The target was 3-oxoacyl-ACP synthase from Flavobacteriales, possibly just one domain of it: MKNLKDLLFDHCENNINSKLKNYLKIDQELFKSLNEETKSSAGDKHETTRAMIQIEREKNSNRIKEIERLKKNLVLVKSVKPNNLDVKIGSIIFTTTKNYFISISSEIYKSNTNKIYCISPNSPIAKEYLGKKNGDIITFNKVKSRIEKII

The starting binder was a 123-residue nanobody (VHH): QVQLQESGGGLVQPGGSLRLSCAASGDISSIDNVGWYRQAPGHQRELVAVKTKDGITYYTESVKGRFTISRDNARKMVYLQMNSLKPEDTAVYYCNADNFNPSYYYDYVDDYWGQGTQVTVSS

In silico complex, binder last:
């Protein structure tokens, strides 16, 4: 039986893999577009179009490199032993307002019993929570929240 | 500053084995993570294996049970033992090191890369 942390890791993994699949598809489409311009090349207009396609391929390649880094980071966060003492990367935080999972930025996790915002440790909200303990009060964007449980 | 150099690549038949080596020019005992990536022609670079200094390992699904990552901090070496090689394993293999540690927050995490070594698996 999977616990909540396993479900959140699966959720984040599925999100990463979906993004990677999409970016790889975009690269294939841009590669096809580049080949079409090369085959029909004539004059400076086609060179400018090819240059624009190559710029987009480089931007997309950088997105893929970021996804690879996030995938490695998620693997390493998953290896961290459970800690309920203070908020760290990999923590699930239950508060009086919103619940958070600090690992990578991802789609909100929704189940019948849980609504959990998946956030990056570098996000402003995560920086407010990192290092805090059960019972601590955090104010963010004028909203006051008390930490009720850390997993 | 750590500089990495891979060796041990080559041509091998399907089912064969290779051992990749990665020599570091600096002290890797303080480096949290060492790893191997690969890039096949026409594909994006992908993570193959990671080993932390605490001994935790990760392998991508396509290599589990066939590949083994190891590190020898005293000799400043990282290894990838590759067994039961398949044509799909054909790629340039890159050694990588970084200091990402989920127990700490960092403003920056530098990483280090080798130049790569070619592995070709064909009959």
């Amino acid at each position: 039986m999977k616990n909540l942390k396993d479900l959140l890791f699966d959720h984040c993994e599925n999100n990463i893999n979906s993004k990677l699949k999409n970016y790889l598809k975009i690269d294939q489409e841009l590669f096809k577009s580049l080949n079409e311009e090369t085959k029909s090349s004539a004059g400076d207009k086609h060179e400018t179009t090819r240059a624009m396609i190559q710029i987009e391929r480089e931007k997309n390649s950088n997105r893929i490199k970021e996804i690879e880094r996030l995938k490695k980071n998620l693997v390493l966060v998953k290896s961290v032993k459970p800690n309920n003492l203070d908020v760290k990367i990999g923590s699930i935080i239950f508060t009086t307002t919103k619940n958070y999972f600090i690992s990578i930025s991802s789609e909100i996790y929704k189940s019948n019993t849980n609504k959990i915002y998946c956030i990056s440790p570098n996000s402003p909200i995560a920086k407010e929570y990192l290092g805090k303990k059960n019972g601590d009060i955090i104010t963010f964007n004028k909203v006051k929240s008390r930490i009720e449980k850390i997993i | 500053q750590v500089q990495l150099q891979e060796s041990g690549g080559g041509l091998v038949q399907p089912g064969g084995s290779l051992r990749l080596s990665c020599a570091a020019s600096g002290d890797i005992s303080s480096i949290d993570n060492v790893g191997w990536y690969r890039q096949a022609p026409g594909h994006q670079r992908e993570l193959v294996a990671v080993k932390t200094k605490d001994g935790i390992t990760y392998y991508t699904e396509s290599v589990k049970g066939r590949f083994t990552i190891s590190r020898d901090n005293a000799r400043k070496m990282v290894y990838l033992q590759m067994n039961s090689l398949k044509p799909e394993d054909t790629a340039v293999y890159y050694c990588n090191a970084d200091n990402f540690n989920p127990s700490y927050y960092y403003d920056y995490v530098d990483d280090y890369w080798g130049q790569g070594t070619q592995v070709t698996v064909s009959s």

The site on the target combined a helical stretch, carrying charged E68, R69 and K72, polar N73 and hydrophobic V75, L76 and V77, with loops that included V80, D86 to I89, P121 and N122. Numbering is sequential along each chain, with no antibody scheme. All the structures and binding outcomes here were computed, and none was measured.

Each mutant was compared with the best design so far, called the template. The first template was the starting nanobody, which the model could not place confidently on the target.

## Mutant 1: V50D, D98A

Binder V50 in CDR2 gained a negative charge and D98 in CDR3 lost one; neither had assignable contacts. Adding V50D and D98A was predicted to make binding weaker. The mutant had no reliable pose either, so contacts could not explain the loss.

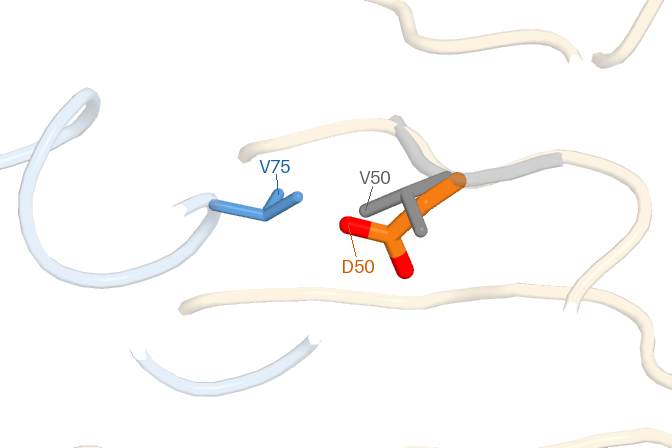
V50D near target V75, with the old binder laid onto the new pose; close-ups show old side chains in gray, new ones in orange and target residues in blue. These views use one predicted model apiece and draw its polar contacts as dashes; the discussion ignores those that don't recur across predictions.

## Mutant 2: F100W

Binder F100 in CDR3, with no known partners, received a larger aromatic ring. The predicted outcome of F100W for engagement of the target was essentially no change. The placement stayed uncertain, and the template kept F100.

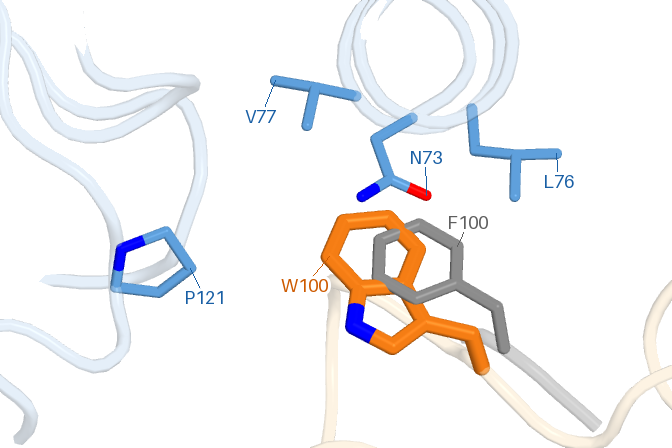
F100W with target N73, L76, V77 and P121.

## Mutant 3: Y58F, P102K, Y105N

Binder Y58 in CDR2 lost its hydroxyl, while CDR3 gained a lysine and an asparagine, all at positions without defined contacts. Given Y58F, P102K and Y105N, the model expected diminished binding. No trustworthy pose emerged to suggest why.

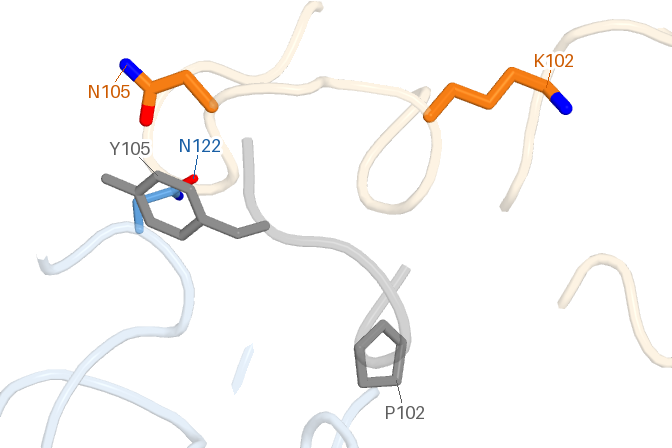
P102K and Y105N near target N122, with the old binder laid onto the new pose.

## Mutant 4: I56G, F100Y

Binder I56 in CDR2 lost its side chain and F100 gained a hydroxyl, again with no established partners. With I56G and F100Y, predicted binding went down. The complex was still unresolved, and the starting sequence remained the template.

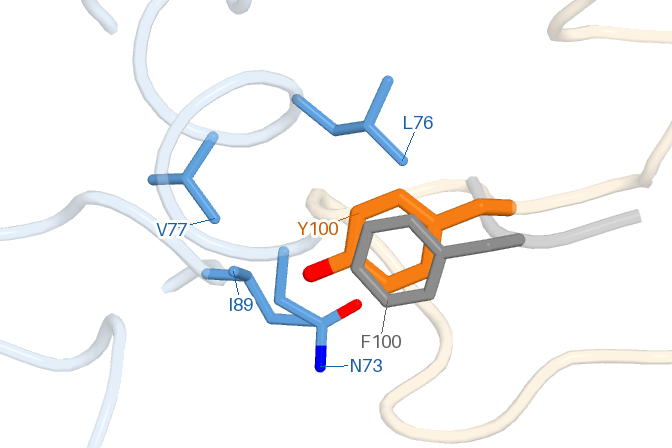
F100Y with target N73, L76, V77 and I89.

## Mutant 5: P102V

Binder P102, a CDR3 proline with no assignable contacts, became valine. Adding P102V was expected to make binding tighter.

The nanobody now took a confident pose, with V102 against target I89. Proline restricts the backbone and lacks an amide hydrogen, so valine may have let the loop adopt a more suitable shape while offering a hydrophobic surface. This mutant became the template.

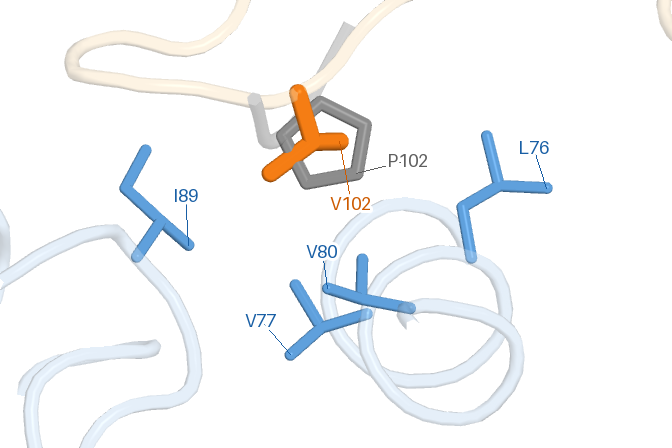
P102V with target L76, V77, V80 and I89.

## Mutant 6: I56K, Y106N

Binder I56 had rested on target S79. Y106 in CDR3 had lain against target N73, V77, I89 and P121 and hydrogen-bonded to the backbone of target S103. The modelled outcome of I56K and Y106N was a large loss. The pose became unreliable, plausibly because asparagine could not fill the space of the tyrosine ring, though the new lysine may also have contributed.

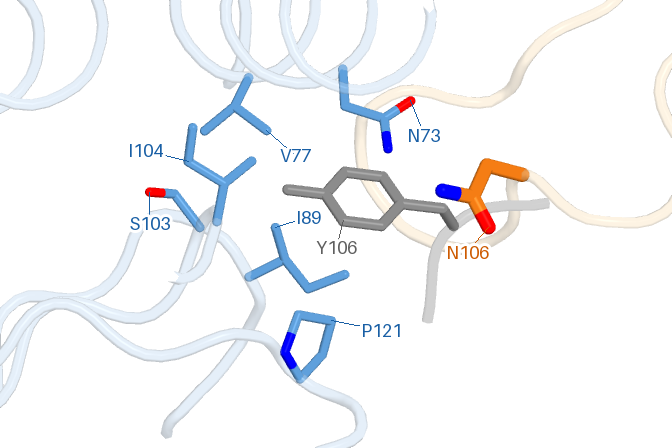
Y106N laid onto the template's pose, with target N73, V77, I89, S103 and P121.

## Mutant 7: F100G, Y108F

In CDR3, F100 had contacted target N73 and L76, and Y108 had hydrogen-bonded to the same N73. Given F100G and Y108F, the model expected greatly diminished binding. It could no longer place the nanobody. Losing the ring at binder position 100 or the hydroxyl at 108 could each have loosened the hold on the helix.

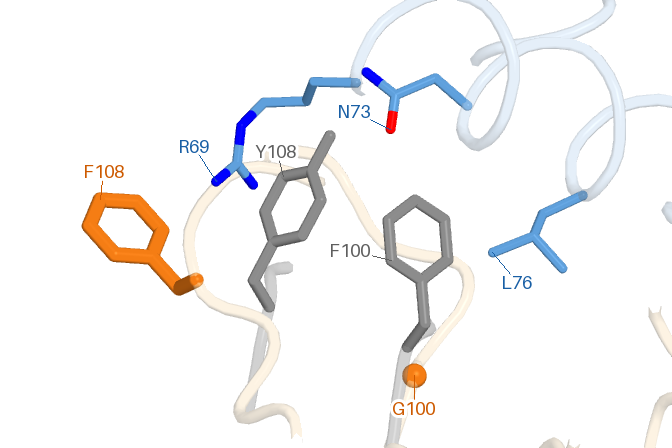
F100G and Y108F laid onto the template's pose, with target R69, N73 and L76.

## Mutant 8: F100I, Y108G

The same two binder residues, both neighbours of target N73, became isoleucine and glycine. With F100I and Y108G, computed binding went down sharply. No dependable pose remained. Keeping position 100 hydrophobic was not enough here, although the effect of removing the Y108 side chain could not be separated out.

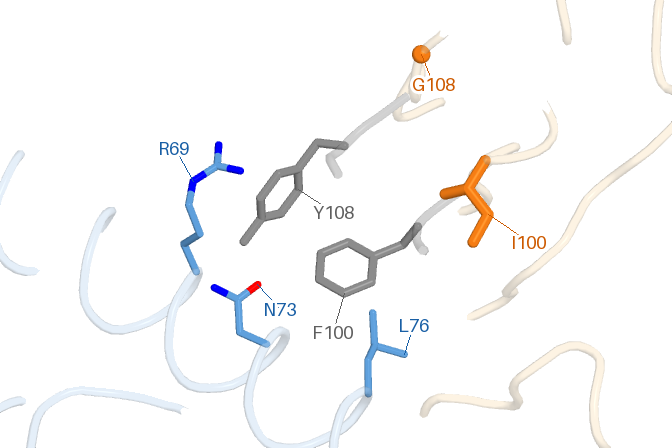
F100I and Y108G laid onto the template's pose, with target R69, N73 and L76.

## Mutant 9: I56H, Y105M, Y106Q

Binder I56 had touched target S79, Y105 had grazed target I89, and Y106 had reached across target N73, V77, I89 and P121. Adding I56H, Y105M and Y106Q was predicted to make binding much weaker. The placement became uncertain. As in mutant 6, a polar amide had replaced the well-packed Y106, a likely cause but not an isolated one.

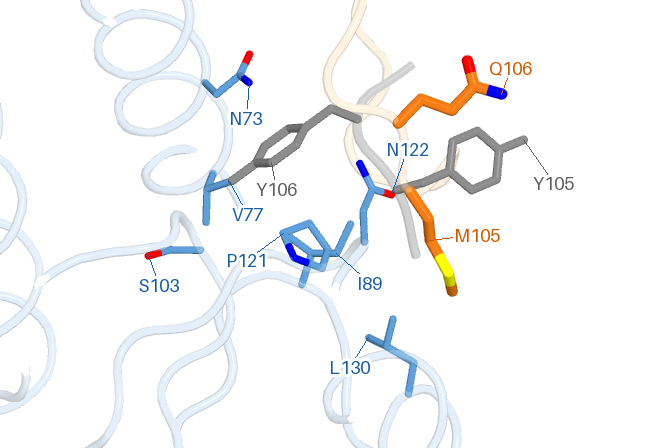
Y105M and Y106Q with target residues including N73, V77, I89 and P121.

## Mutant 10: N33F, I56F, Y106M

Binder N33 in CDR1 had met target L76, and I56 had met target S79. Both became phenylalanine, while Y106, beside target V77 and I89, became methionine. The predicted outcome for engagement was a severe loss. No clear pose survived. Methionine may have been a poor substitute for the tyrosine, or the two new rings may have crowded the interface.

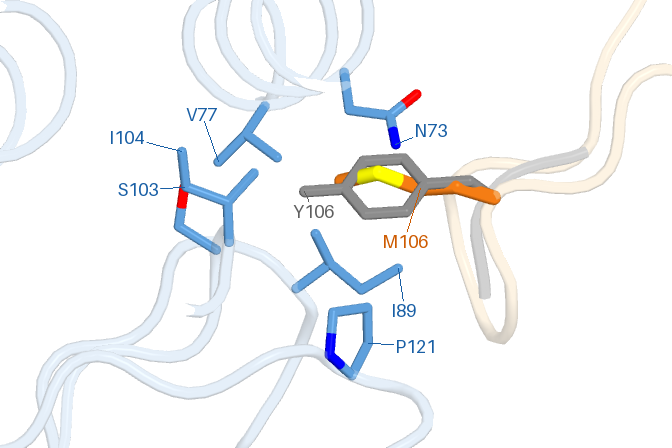
Y106M with target N73, V77, I89, S103 and P121.

## Mutant 11: V50L, D98W

Binder V50 had brushed target V75 and L76, and D98 had formed a salt bridge with target K72. Given V50L and D98W, the model expected far poorer binding. It found no settled arrangement. Tryptophan removed the charge that paired with the lysine and added considerable bulk, which seemed the likelier problem, though V50L was never tried alone.

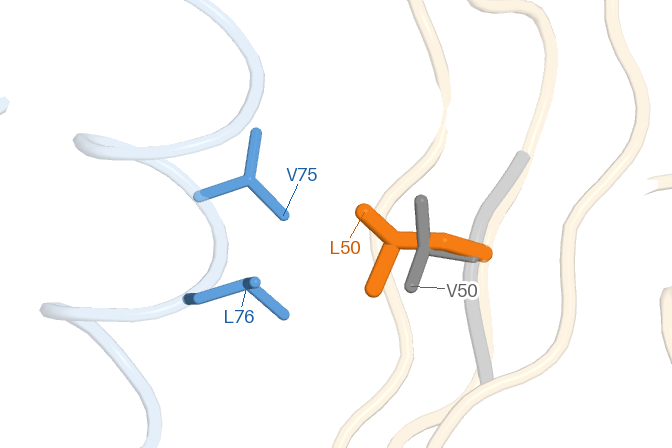
V50L laid onto the template's pose, with target V75 and L76.

## Mutant 12: Y58K, V102T

Binder Y58 had leaned on target V75, and V102 on target I89. With Y58K and V102T, predicted binding fell steeply. The pose was no longer credible. Both mutations put more polar groups against hydrophobic partners, which probably made those contacts less favorable, even though threonine kept roughly the shape of valine.

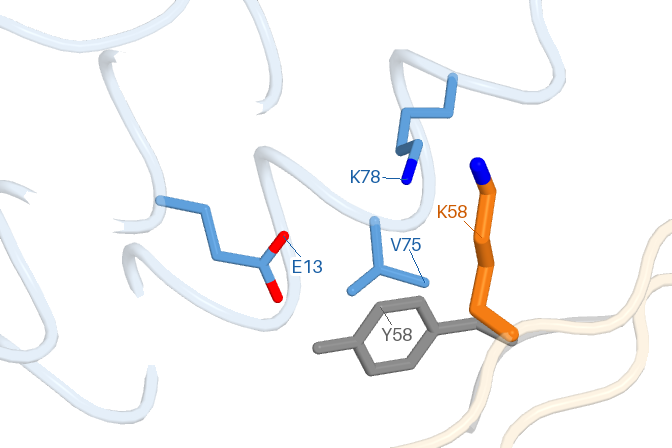
Y58K laid onto the template's pose, with target E13, V75 and K78.

## Mutant 13: Y58R

Binder Y58, the partner of target V75, was now changed alone. Adding Y58R was expected to make binding much weaker. This single mutation was enough to lose the confident pose. The target valine probably suited an aromatic face better than a flexible, positively charged side chain, a reading that also fitted mutant 12.

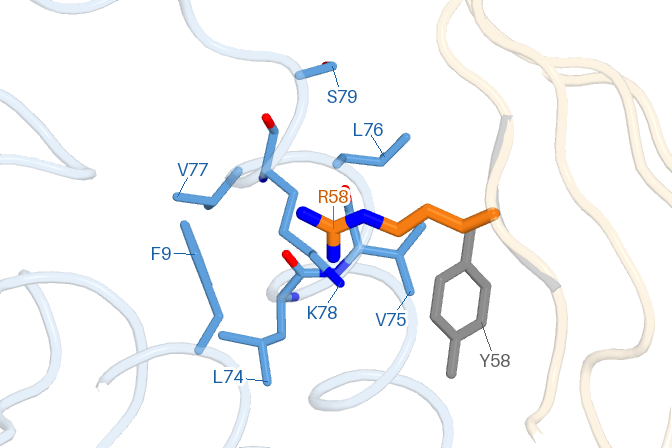
Y58R laid onto the template's pose, with target residues including V75, K78 and S79.

## Mutant 14: I56V, Y104H

Binder I56 had sat against target S79. Y104 in CDR3 had hydrogen-bonded to target D86 and contacted target K88 and L130. The modelled outcome of I56V and Y104H was an improvement.

The mutated residues did not explain it: V56 only skimmed target S79, and H104 had no consistent partner. However, the pose shifted. Binder V102 gained packing with target V77, Y105 with target I89, and framework Q44 with target L20, while binder N96 lost a hydrogen bond to target K72. The benefit may have come from this resettling. Both mutations were carried into the new template.

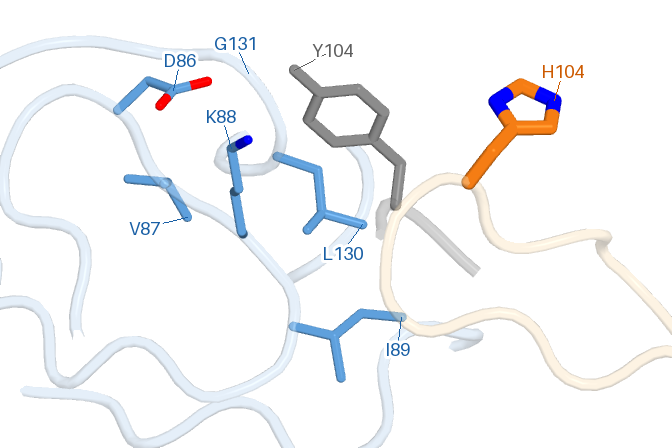
Y104H with target D86, K88, I89 and L130.

## Mutant 15: S103G

Binder S103 in CDR3 had made no lasting contact with the target. Given S103G, the model expected diminished binding.

G103 lightly touched target I89, and the pose moved. Binder R45 lost its salt bridge with target E68, and Q44 and V50 lost packing with target L20 and K72, respectively. New hydrogen bonds to target S61 and K72, and firmer contact with target S79, apparently did not compensate. The template kept its serine.

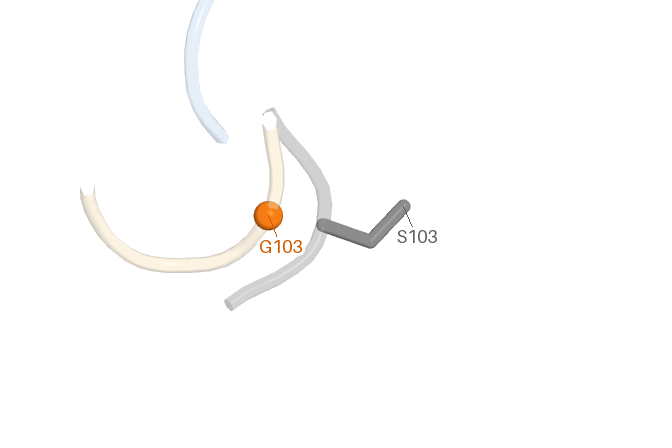
S103G, with no target residue close enough to be drawn.

## Mutant 16: N96G, F100L

In CDR3, N96 had made only marginal contact with target K72, whereas F100 was by now nestled among target N73, L76, V77 and I89. With N96G and F100L, computed binding dropped heavily. The model lost confidence in the pose. Leucine may have filled that patch less well than a flat ring, although glycine at 96 could also have loosened the base of the loop.

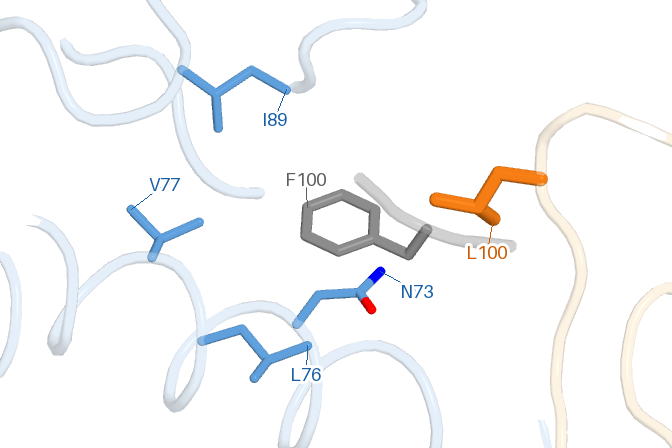
F100L laid onto the template's pose, with target N73, L76, V77 and I89.

## Mutant 17: V56I, S103G, H104G

Binder V56, in slight contact with target S79, returned to isoleucine. Binder S103 and H104, neither with a steady partner, both became glycine. Adding V56I, S103G and H104G was predicted to make binding much tighter.

Both glycines formed backbone-to-backbone hydrogen bonds with target I89, and I56 settled against target V80. Binder Y105 traded packing with target I89 for target D86. Binder D107 gained a salt bridge with target R69 and contact with target P121, while binder D111 lost its bridge to R69 and Q44 left target L20.

Glycine allows backbone angles that other residues resist, so the pair may have let CDR3 line up with the target's main chain. Since S103G alone had been unfavorable, any benefit from it apparently depended on one or both accompanying mutations. This mutant became the template.

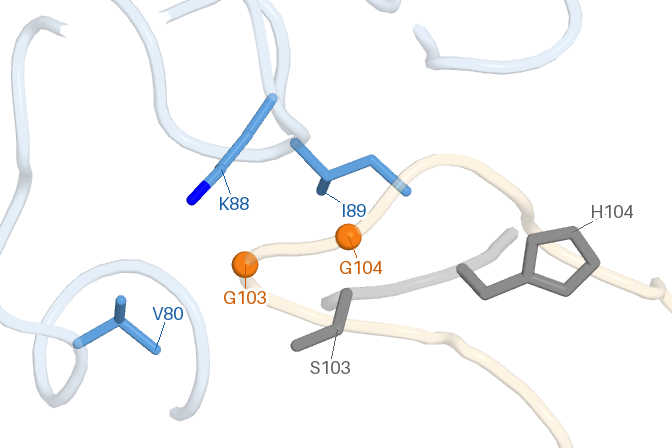
S103G and H104G with target V80, K88 and I89.

## Mutant 18: N101D

Binder N101 in CDR3, which had only just reached target I89, became the similarly sized but charged aspartate. The predicted outcome of N101D for engagement was a large loss. No reliable pose remained, which so faint a contact did not explain. The charge may have been costly to bury, or the amide may have helped shape the loop.

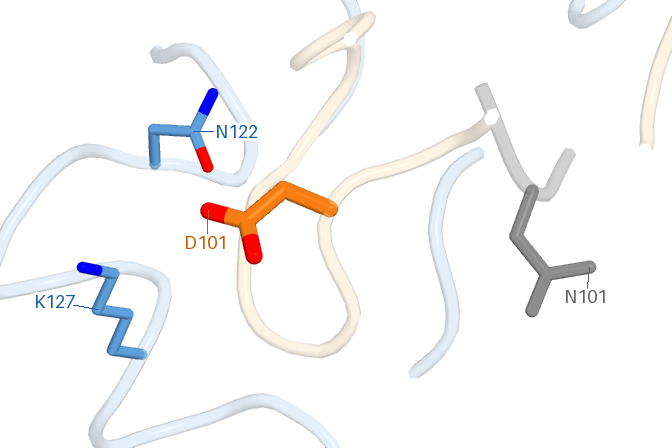
N101D laid onto the template's pose, with target N122 and K127.

## What the predictions favored

The best design was mutant 17, predicted to bind far better than the start and differing from it by P102V, S103G and Y104G: QVQLQESGGGLVQPGGSLRLSCAASGDISSIDNVGWYRQAPGHQRELVAVKTKDGITYYTESVKGRFTISRDNARKMVYLQMNSLKPEDTAVYYCNADNFNVGGYYDYVDDYWGQGTQVTVSS

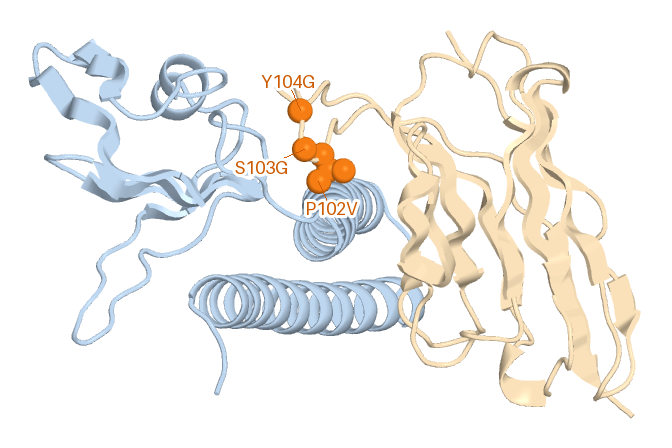
The final complex, with the target in pale blue, the binder in pale orange and side chains that differ from the start as orange spheres.

The predictions favored hydrophobic cover for target V75, L76, V77, V80 and I89. In CDR3, that meant an aromatic ring at 100 and valine rather than proline at 102. CDR2 supplied aliphatic V50 and I56 and aromatic Y58.

Around this patch, the favored binder matched the helix's charges, pairing R45 with target E68, D98 with target K72 and D107 with target R69. Framework L47 also lay against target K72, and the backbone of binder Y108 and V109 hydrogen-bonded to target R69. At the loops, binder glycines 103 and 104 bonded to the main chain of target I89, Y105 engaged target D86, K88 and G131, and D107 reached target P121 and N122.

The clearest things to avoid in the binder were arginine at 58, aspartate at 101 and glycine at 103 on its own. Mutants that removed the charge at 98 or the ring at 100, 106 or 108 also fared poorly, though always alongside other mutations, and Y106 was not among the final model's main contacts. Overall, the predictions favored keeping those rings and charges while letting CDR3 pair its backbone with target I89.